Biochemist: The surface our nanobody covers spans strands, a loop and a helix bearing both acids and tyrosines, on an archaeal thioredoxin-like fold domain-containing protein.

The target is: MKIQLFTQRECAKCPPAKEIVNQLNTEHGIDMVEFDVETVDGMAEAAYYGILSTPSVVLVDGVGDEIISWRGVSPDKAKIVSLLRENQ

The starting binder is: QVQLQESGGGLVQPGGSLRLSCAASGSISSFHRMGWYRQPPGKQREWVATIYSSGTILYADSVKGRFAISRDNAKNTVYLQMNDLKPEDTAVYYCNARWIGGSSWGQGTQVTVSS

Co-folded model of the target and the binder:
């Protein structure tokens, strides 16, 4: 599993989402990638997952398919931890 | 349509190195990203590294500092240089390409790290 965080510049709601994703990486060792949707690469990834607002988080499996997402809101940390334990 | 062929896998001792290649049947400059994934024995496929058309490179935490992804557009080939190999790097390694509206996977190449 990998966490994909989508953000942009001037995003008041992004800092809380960043904090949650960083905690998940540090505490549970799950890989994370942050995409700035204002970049070419971030825009391409956002288009692929249908991201229309920031912050958004997509939890993907080992082949990059979406397991669950939070769109325009911070992710649910407890739900991601639960999914990690189910896949152990 | 787009076909990917991995090569360069094999048996290597811990601490050794291997270079994997992924040859594409079409121009790799048309993909927005290419990457490497691996499937360890009895486990699910996991992400290893990505290279974007912009040149941006990303790695999984478990391989940072040991693996290096690169590309050669003239040869339509992406590489994975694997150094300081560990038994936990034992897996089938897959190449993946993404473009607008699609993706393609290679068939895989086996890497075994064992004494």

Structural biologist: Every structure and binding change here is computed, not measured. Numbering is sequential along each chain, with no antibody scheme. Each mutant is built on the best binder so far, the template.

Biochemist: What do Y52->L in CDR2 and R98->K in CDR3 do to the strength of the complex?

Structural biologist: They are predicted to weaken it greatly. Both original residues engage the target's E45, Y52 by a hydrogen bond and R98 by a salt bridge. Leucine cannot make that bond and lysine has less reach, but the mutant has no reliable pose, and neither swap can be singled out.

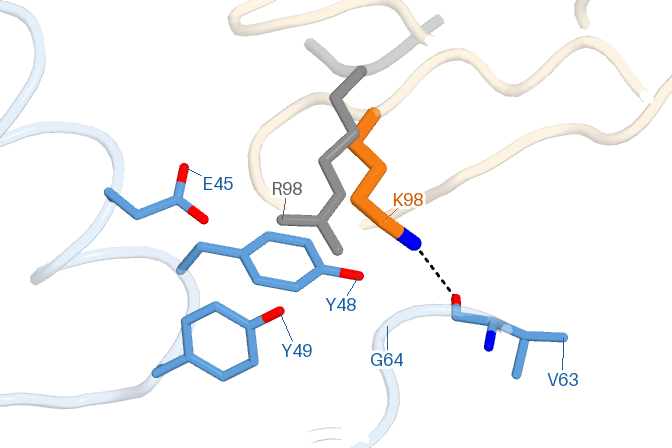
R98->K near target E45, Y48 and Y49, with the old side chain gray, the new one orange and target residues blue. Each close-up shows one of several predicted models, with close polar atoms joined by dashes; the discussion ignores those that don't recur across predictions.

Biochemist: Say whether T56->R in CDR2 raises binding.

Structural biologist: It doesn't; predicted binding is about flat. Threonine hydrogen-bonds to target D41, whereas arginine bonds to the backbone of target E34, and binder Y52 gains packing against target F35. It looks like an even trade, and the template stays.

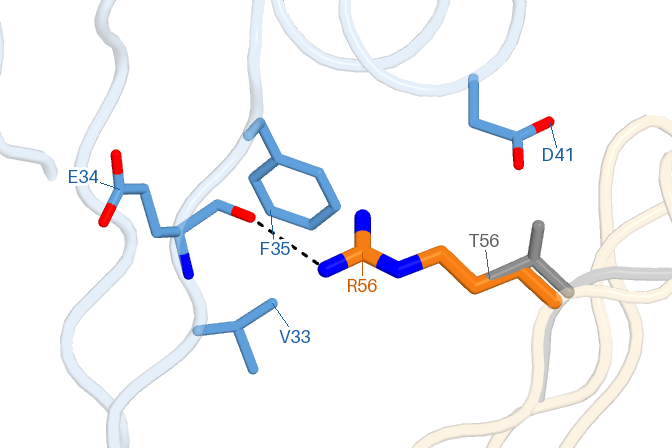
T56->R near target E34, F35 and D41.

Biochemist: Say we engineered in Y52->N and T56->N. Gain, loss, or no real change?

Structural biologist: A large predicted loss, with no dependable placement of the binder. Asparagine can hydrogen-bond, but probably cannot replace a ring lying against target D41 and E45.

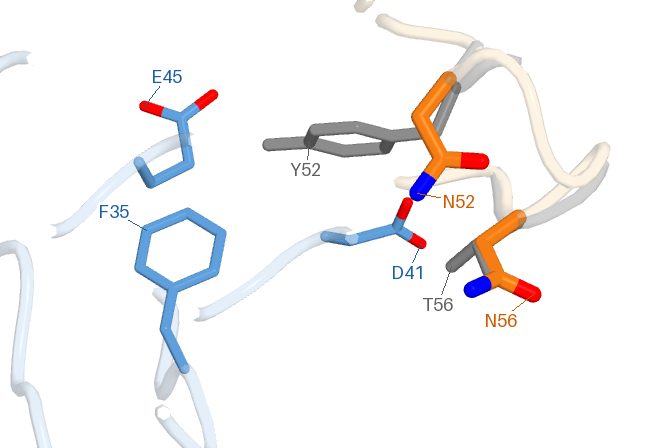
Y52->N and T56->N, overlaid on the template's pose, near target F35, D41 and E45.

Biochemist: What does H32->Q in CDR1 do alongside Y52->S and T56->N?

Structural biologist: It sharply weakens the modelled complex. The trio removes two rings from the target helix, including the histidine resting on its A44. Lost packing is plausible, though the new contacts are uncertain.

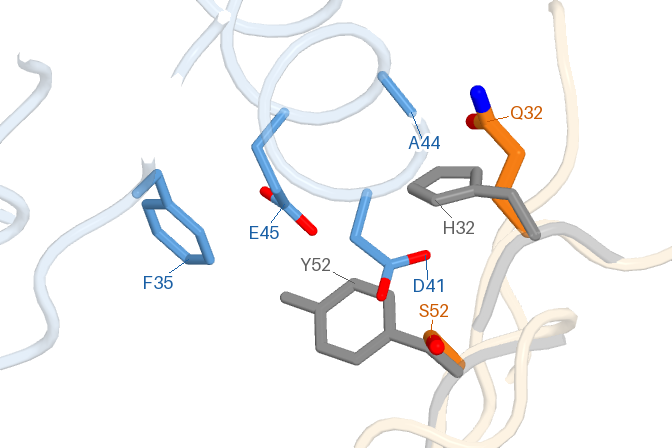
Y52->S and H32->Q, overlaid on the template's pose, near target D41, A44 and E45.

Biochemist: Do S54->D and L58->I, both in CDR2, raise binding?

Structural biologist: They don't; predicted binding falls steeply, and no clear pose emerges. Serine hydrogen-bonds to target D41, so an aspartate there may be repelled. Isoleucine also reshapes the side chain covering target V33 and F35, so either swap could contribute.

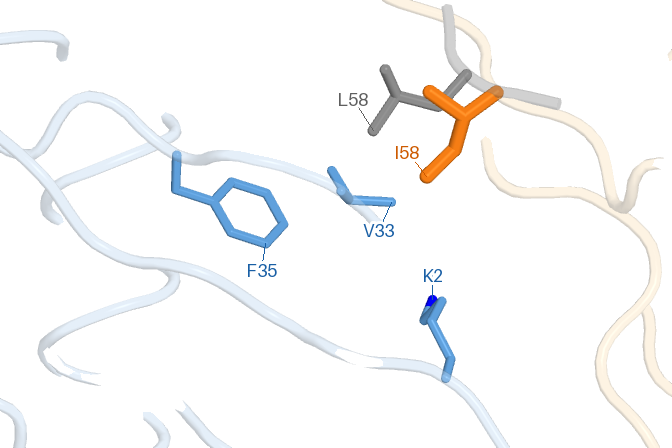
L58->I near target K2, V33 and F35.

Biochemist: Say we combined H32->Y with L58->I. Gain, loss, or neither?

Structural biologist: A large predicted gain, and this becomes the template. Histidine packs only against target A44, while tyrosine also covers E45 and Y48 and hydrogen-bonds to E45. Isoleucine keeps target V33 but gives up F35. Elsewhere, binder W47 picks up target D31, and binder I100 picks up A44. The tyrosine's wider coverage seems the likelier cause, though it isn't tested alone.

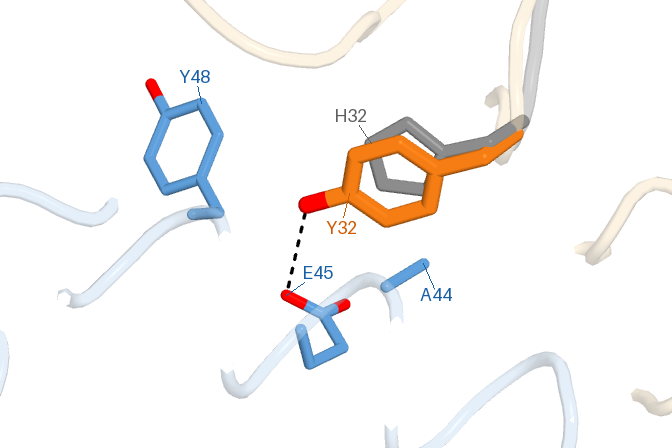
H32->Y near target A44, E45 and Y48.

Biochemist: What do S54->K, T56->Y and, in CDR3, I100->Y do to the complex?

Structural biologist: They weaken it severely in the prediction. Two small hydrogen-bond partners of target D41 become bulky, and the residue against target A44 grows too. Crowding is my guess, without a trustworthy structure to check.

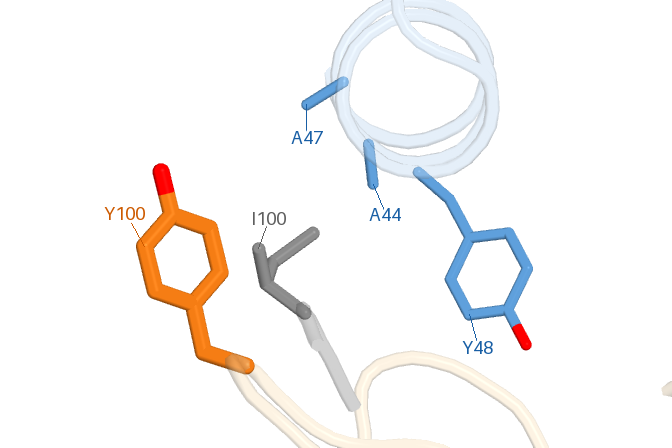
I100->Y, overlaid on the template's pose, near target A44, A47 and Y48.

Biochemist: Say whether Y52->E alone raises binding.

Structural biologist: It doesn't; computed binding drops a long way, leaving the pose unresolved. The tyrosine lies against target F35, D41 and E45. Glutamate presumably sacrifices that packing while bringing a negative charge toward two acids.

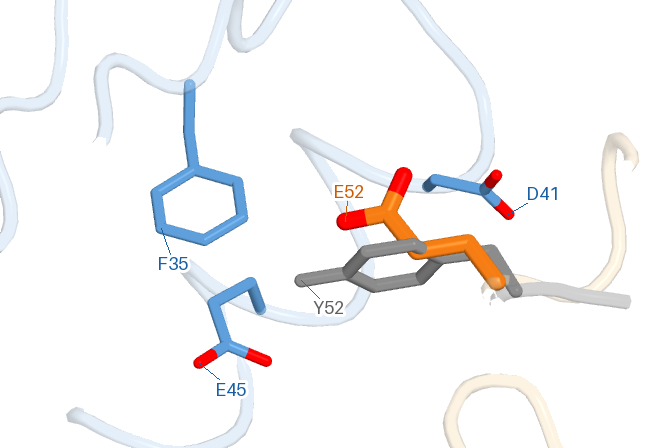
Y52->E near target F35, D41 and E45.

Biochemist: Suppose we made R33->K in CDR1, with Y52->K and I100->F. Which way does binding go?

Structural biologist: Far down, as modelled, with no convincing pose. Lysines might seem suited to an acidic helix, but they may replace neither the ring at 52 nor the geometry of R33's salt bridge to target E45. Phenylalanine could also fit poorly against target A44.

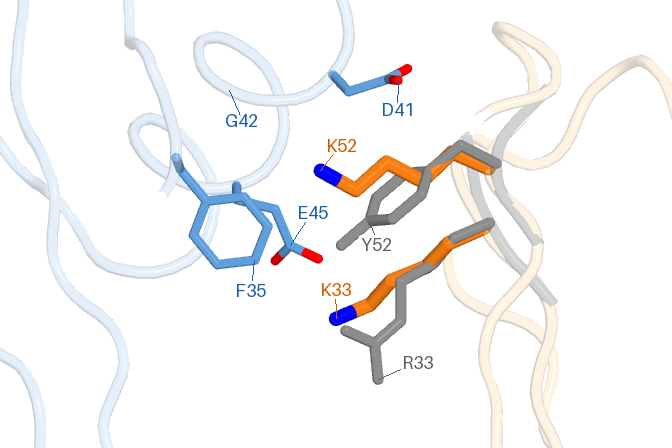
Y52->K and R33->K, overlaid on the template's pose, near target F35, D41 and E45.

Biochemist: What do Y32->V and S54->N do to the strength of the complex?

Structural biologist: They are expected to reduce it greatly. Valine lacks the reach and hydroxyl that Y32 uses on the target helix, and asparagine may fit beside target D41 less well than serine. That is inference, since the mutant's placement is uncertain.

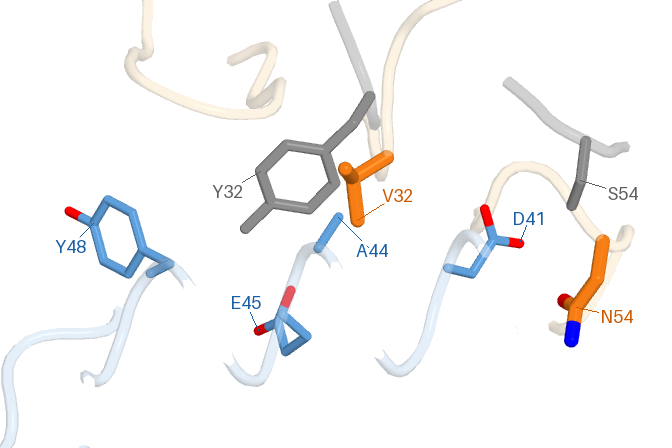
Y32->V and S54->N near target D41, A44, E45 and Y48.

Biochemist: Do R33->Y, S54->V and R98->H raise binding?

Structural biologist: They don't; predicted binding is much lower. There is no firm pose, but the swaps remove both arginines that pair with target E45 and the hydroxyl that bonds to D41, probably leaving those acids poorly partnered.

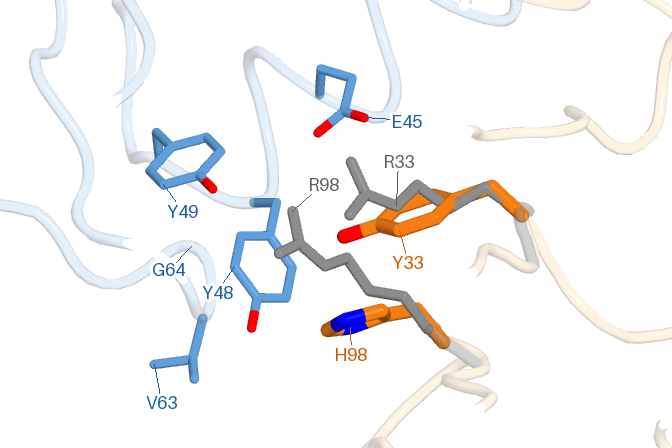
R98->H and R33->Y, overlaid on the template's pose, near target E45, Y48 and Y49.

Biochemist: Say we engineered in Y32->R, Y52->E and R98->K. Gain, loss, or no real change?

Structural biologist: A heavy computed loss, and no credible arrangement of the pair. All three original residues bond to target E45. Y52->E is already damaging alone, so this says little about the other two.

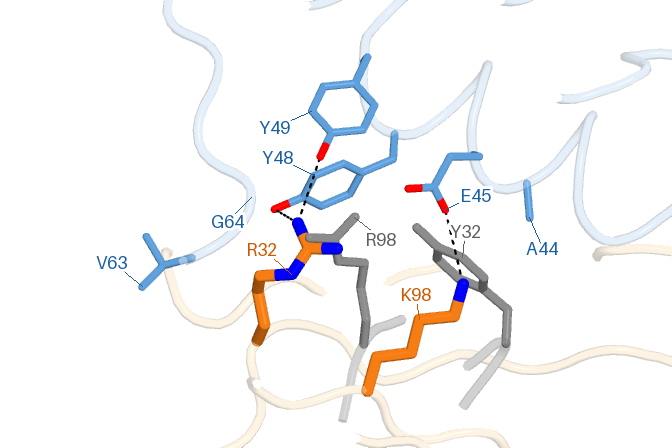
R98->K and Y32->R near target A44, E45, Y48 and Y49.

Biochemist: What do Y32->W, Y52->F and CDR3's G101->N do to the complex?

Structural biologist: They weaken it greatly in the model. Tryptophan keeps the tyrosine's contacts, while phenylalanine holds target F35 and D41 but loses E45. Glycine only grazes target Y48, and asparagine finds no lasting partner. Binder Y37 also comes off target V63, and binder I100 off A44. The added bulk may shift the binder, but no single cause stands out.

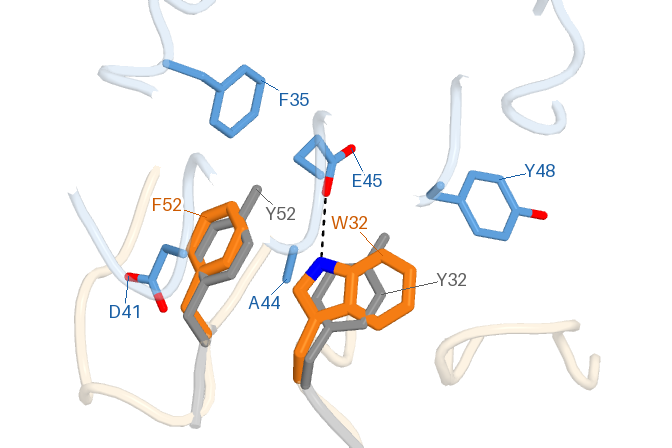
Y32->W and Y52->F near target F35, D41, A44, E45 and Y48.

Biochemist: Say whether Y52->F, T56->R and CDR3's S103->R raise binding.

Structural biologist: They do, by prediction, and all three enter the template. Serine has no stable target contact, whereas R103 forms a salt bridge with target D65 and hydrogen-bonds to the backbone of V63. F52 again keeps target F35 and D41 without E45, and R56 trades its bond to target D41 for the E34 backbone. Since T56->R alone is about neutral on the starting binder, the new hold on the loop plausibly drives the gain. The hydroxyl at 52 appears dispensable in this combination.

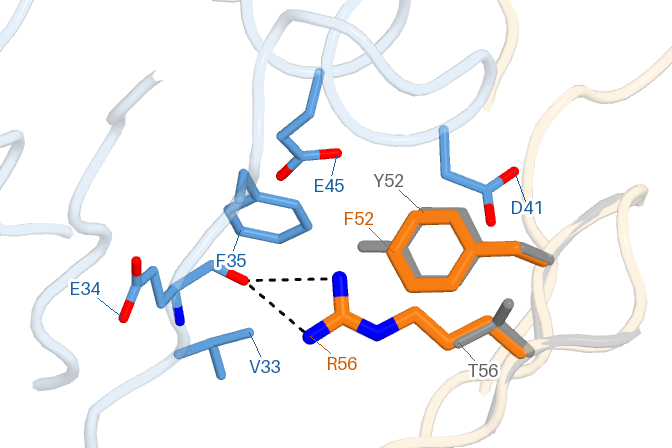
Y52->F and T56->R near target E34, F35, D41 and E45.

Biochemist: Suppose we added S54->R and R98->I. Gain, loss, or neither?

Structural biologist: A large predicted loss. R54 lies against target V40 and D41 without serine's hydrogen bond. I98 still touches target Y48, but forfeits the salt bridge to E45 and the hydrogen bond to Y49. Binder R33 gains packing on target E45, while binder I100 loses A44. Packing seems a poor substitute for those polar bonds.

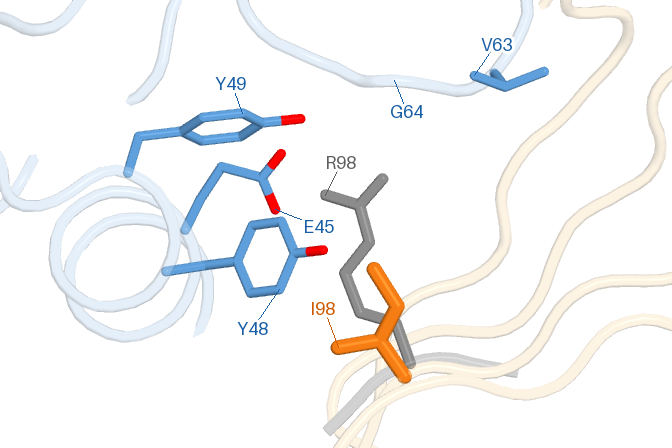
R98->I near target E45, Y48 and Y49.

Biochemist: What does R98->I do by itself?

Structural biologist: It greatly weakens the modelled complex. Again the bonds to target E45 and Y49 vanish and only Y48 packing remains. Binder Y32 also slips off target Y48, and binder I100 off A44, suggesting that arginine both anchors the binder and helps seat its neighbours.

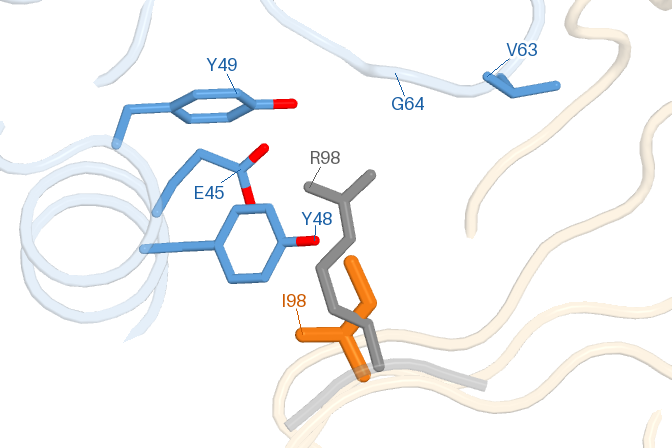
R98->I near target E45, Y48, Y49, V63 and G64.

Biochemist: Does I58->D raise binding?

Structural biologist: It does in the prediction, and the template takes it on. Aspartate touches target V33 just as isoleucine does, while binder R56 gains packing against target F35. The acid might help orient that arginine, but its own target contacts don't explain the gain.

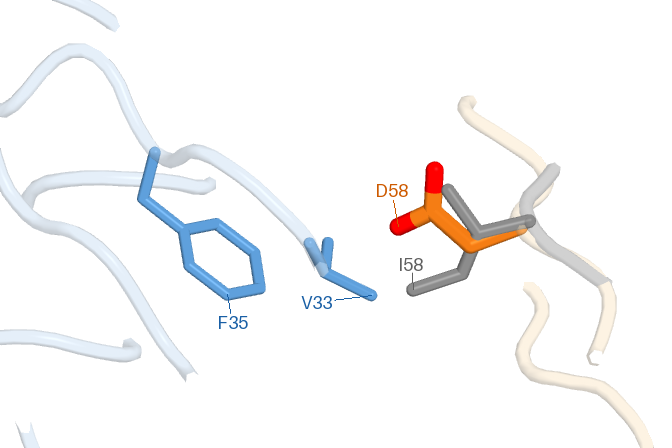
I58->D near target V33 and F35.

Biochemist: Which design comes out best overall?

Structural biologist: The one carrying H32->Y, Y52->F, T56->R, L58->D and S103->R. Its predicted binding is far better than the starting binder's, and its interface is modelled with confidence.

Its sequence is: QVQLQESGGGLVQPGGSLRLSCAASGSISSFYRMGWYRQPPGKQREWVATIFSSGRIDYADSVKGRFAISRDNAKNTVYLQMNDLKPEDTAVYYCNARWIGGRSWGQGTQVTVSS

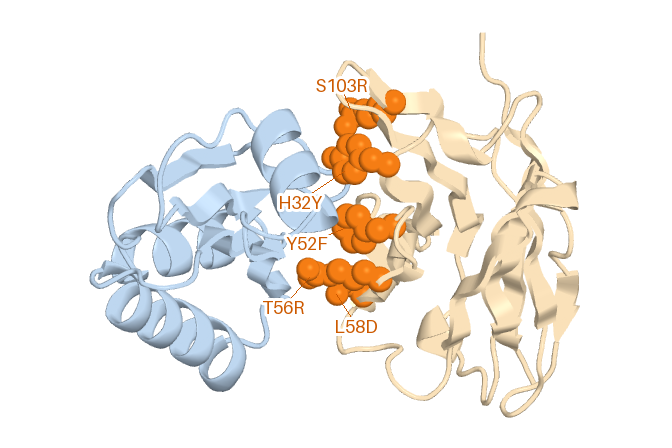
The whole final complex, with the target pale blue, the binder pale orange and side chains that differ from the start as orange spheres.

Biochemist: So what does this target want from a binder?

Structural biologist: The predictions favor rings and arginines around its helix: binder Y32 across target A44, E45 and Y48, an aromatic residue at 52 against target F35 and D41, and binder R33 and R98 paired with E45. They also favor keeping the small serine at 54, though that evidence comes only from combined swaps.

At the edges, they favor binder R103 reaching target D65, and aspartate at 58 alongside R56. In the framework, Y37, R45 and W105 cover target V63, and W47 lies on the target's strands, but none of those is varied.

Above all, the predictions argue against trading R98 for a hydrophobic residue such as isoleucine, or putting an acid at 52. Every mutant lacking a ring at 52 is predicted to bind far worse.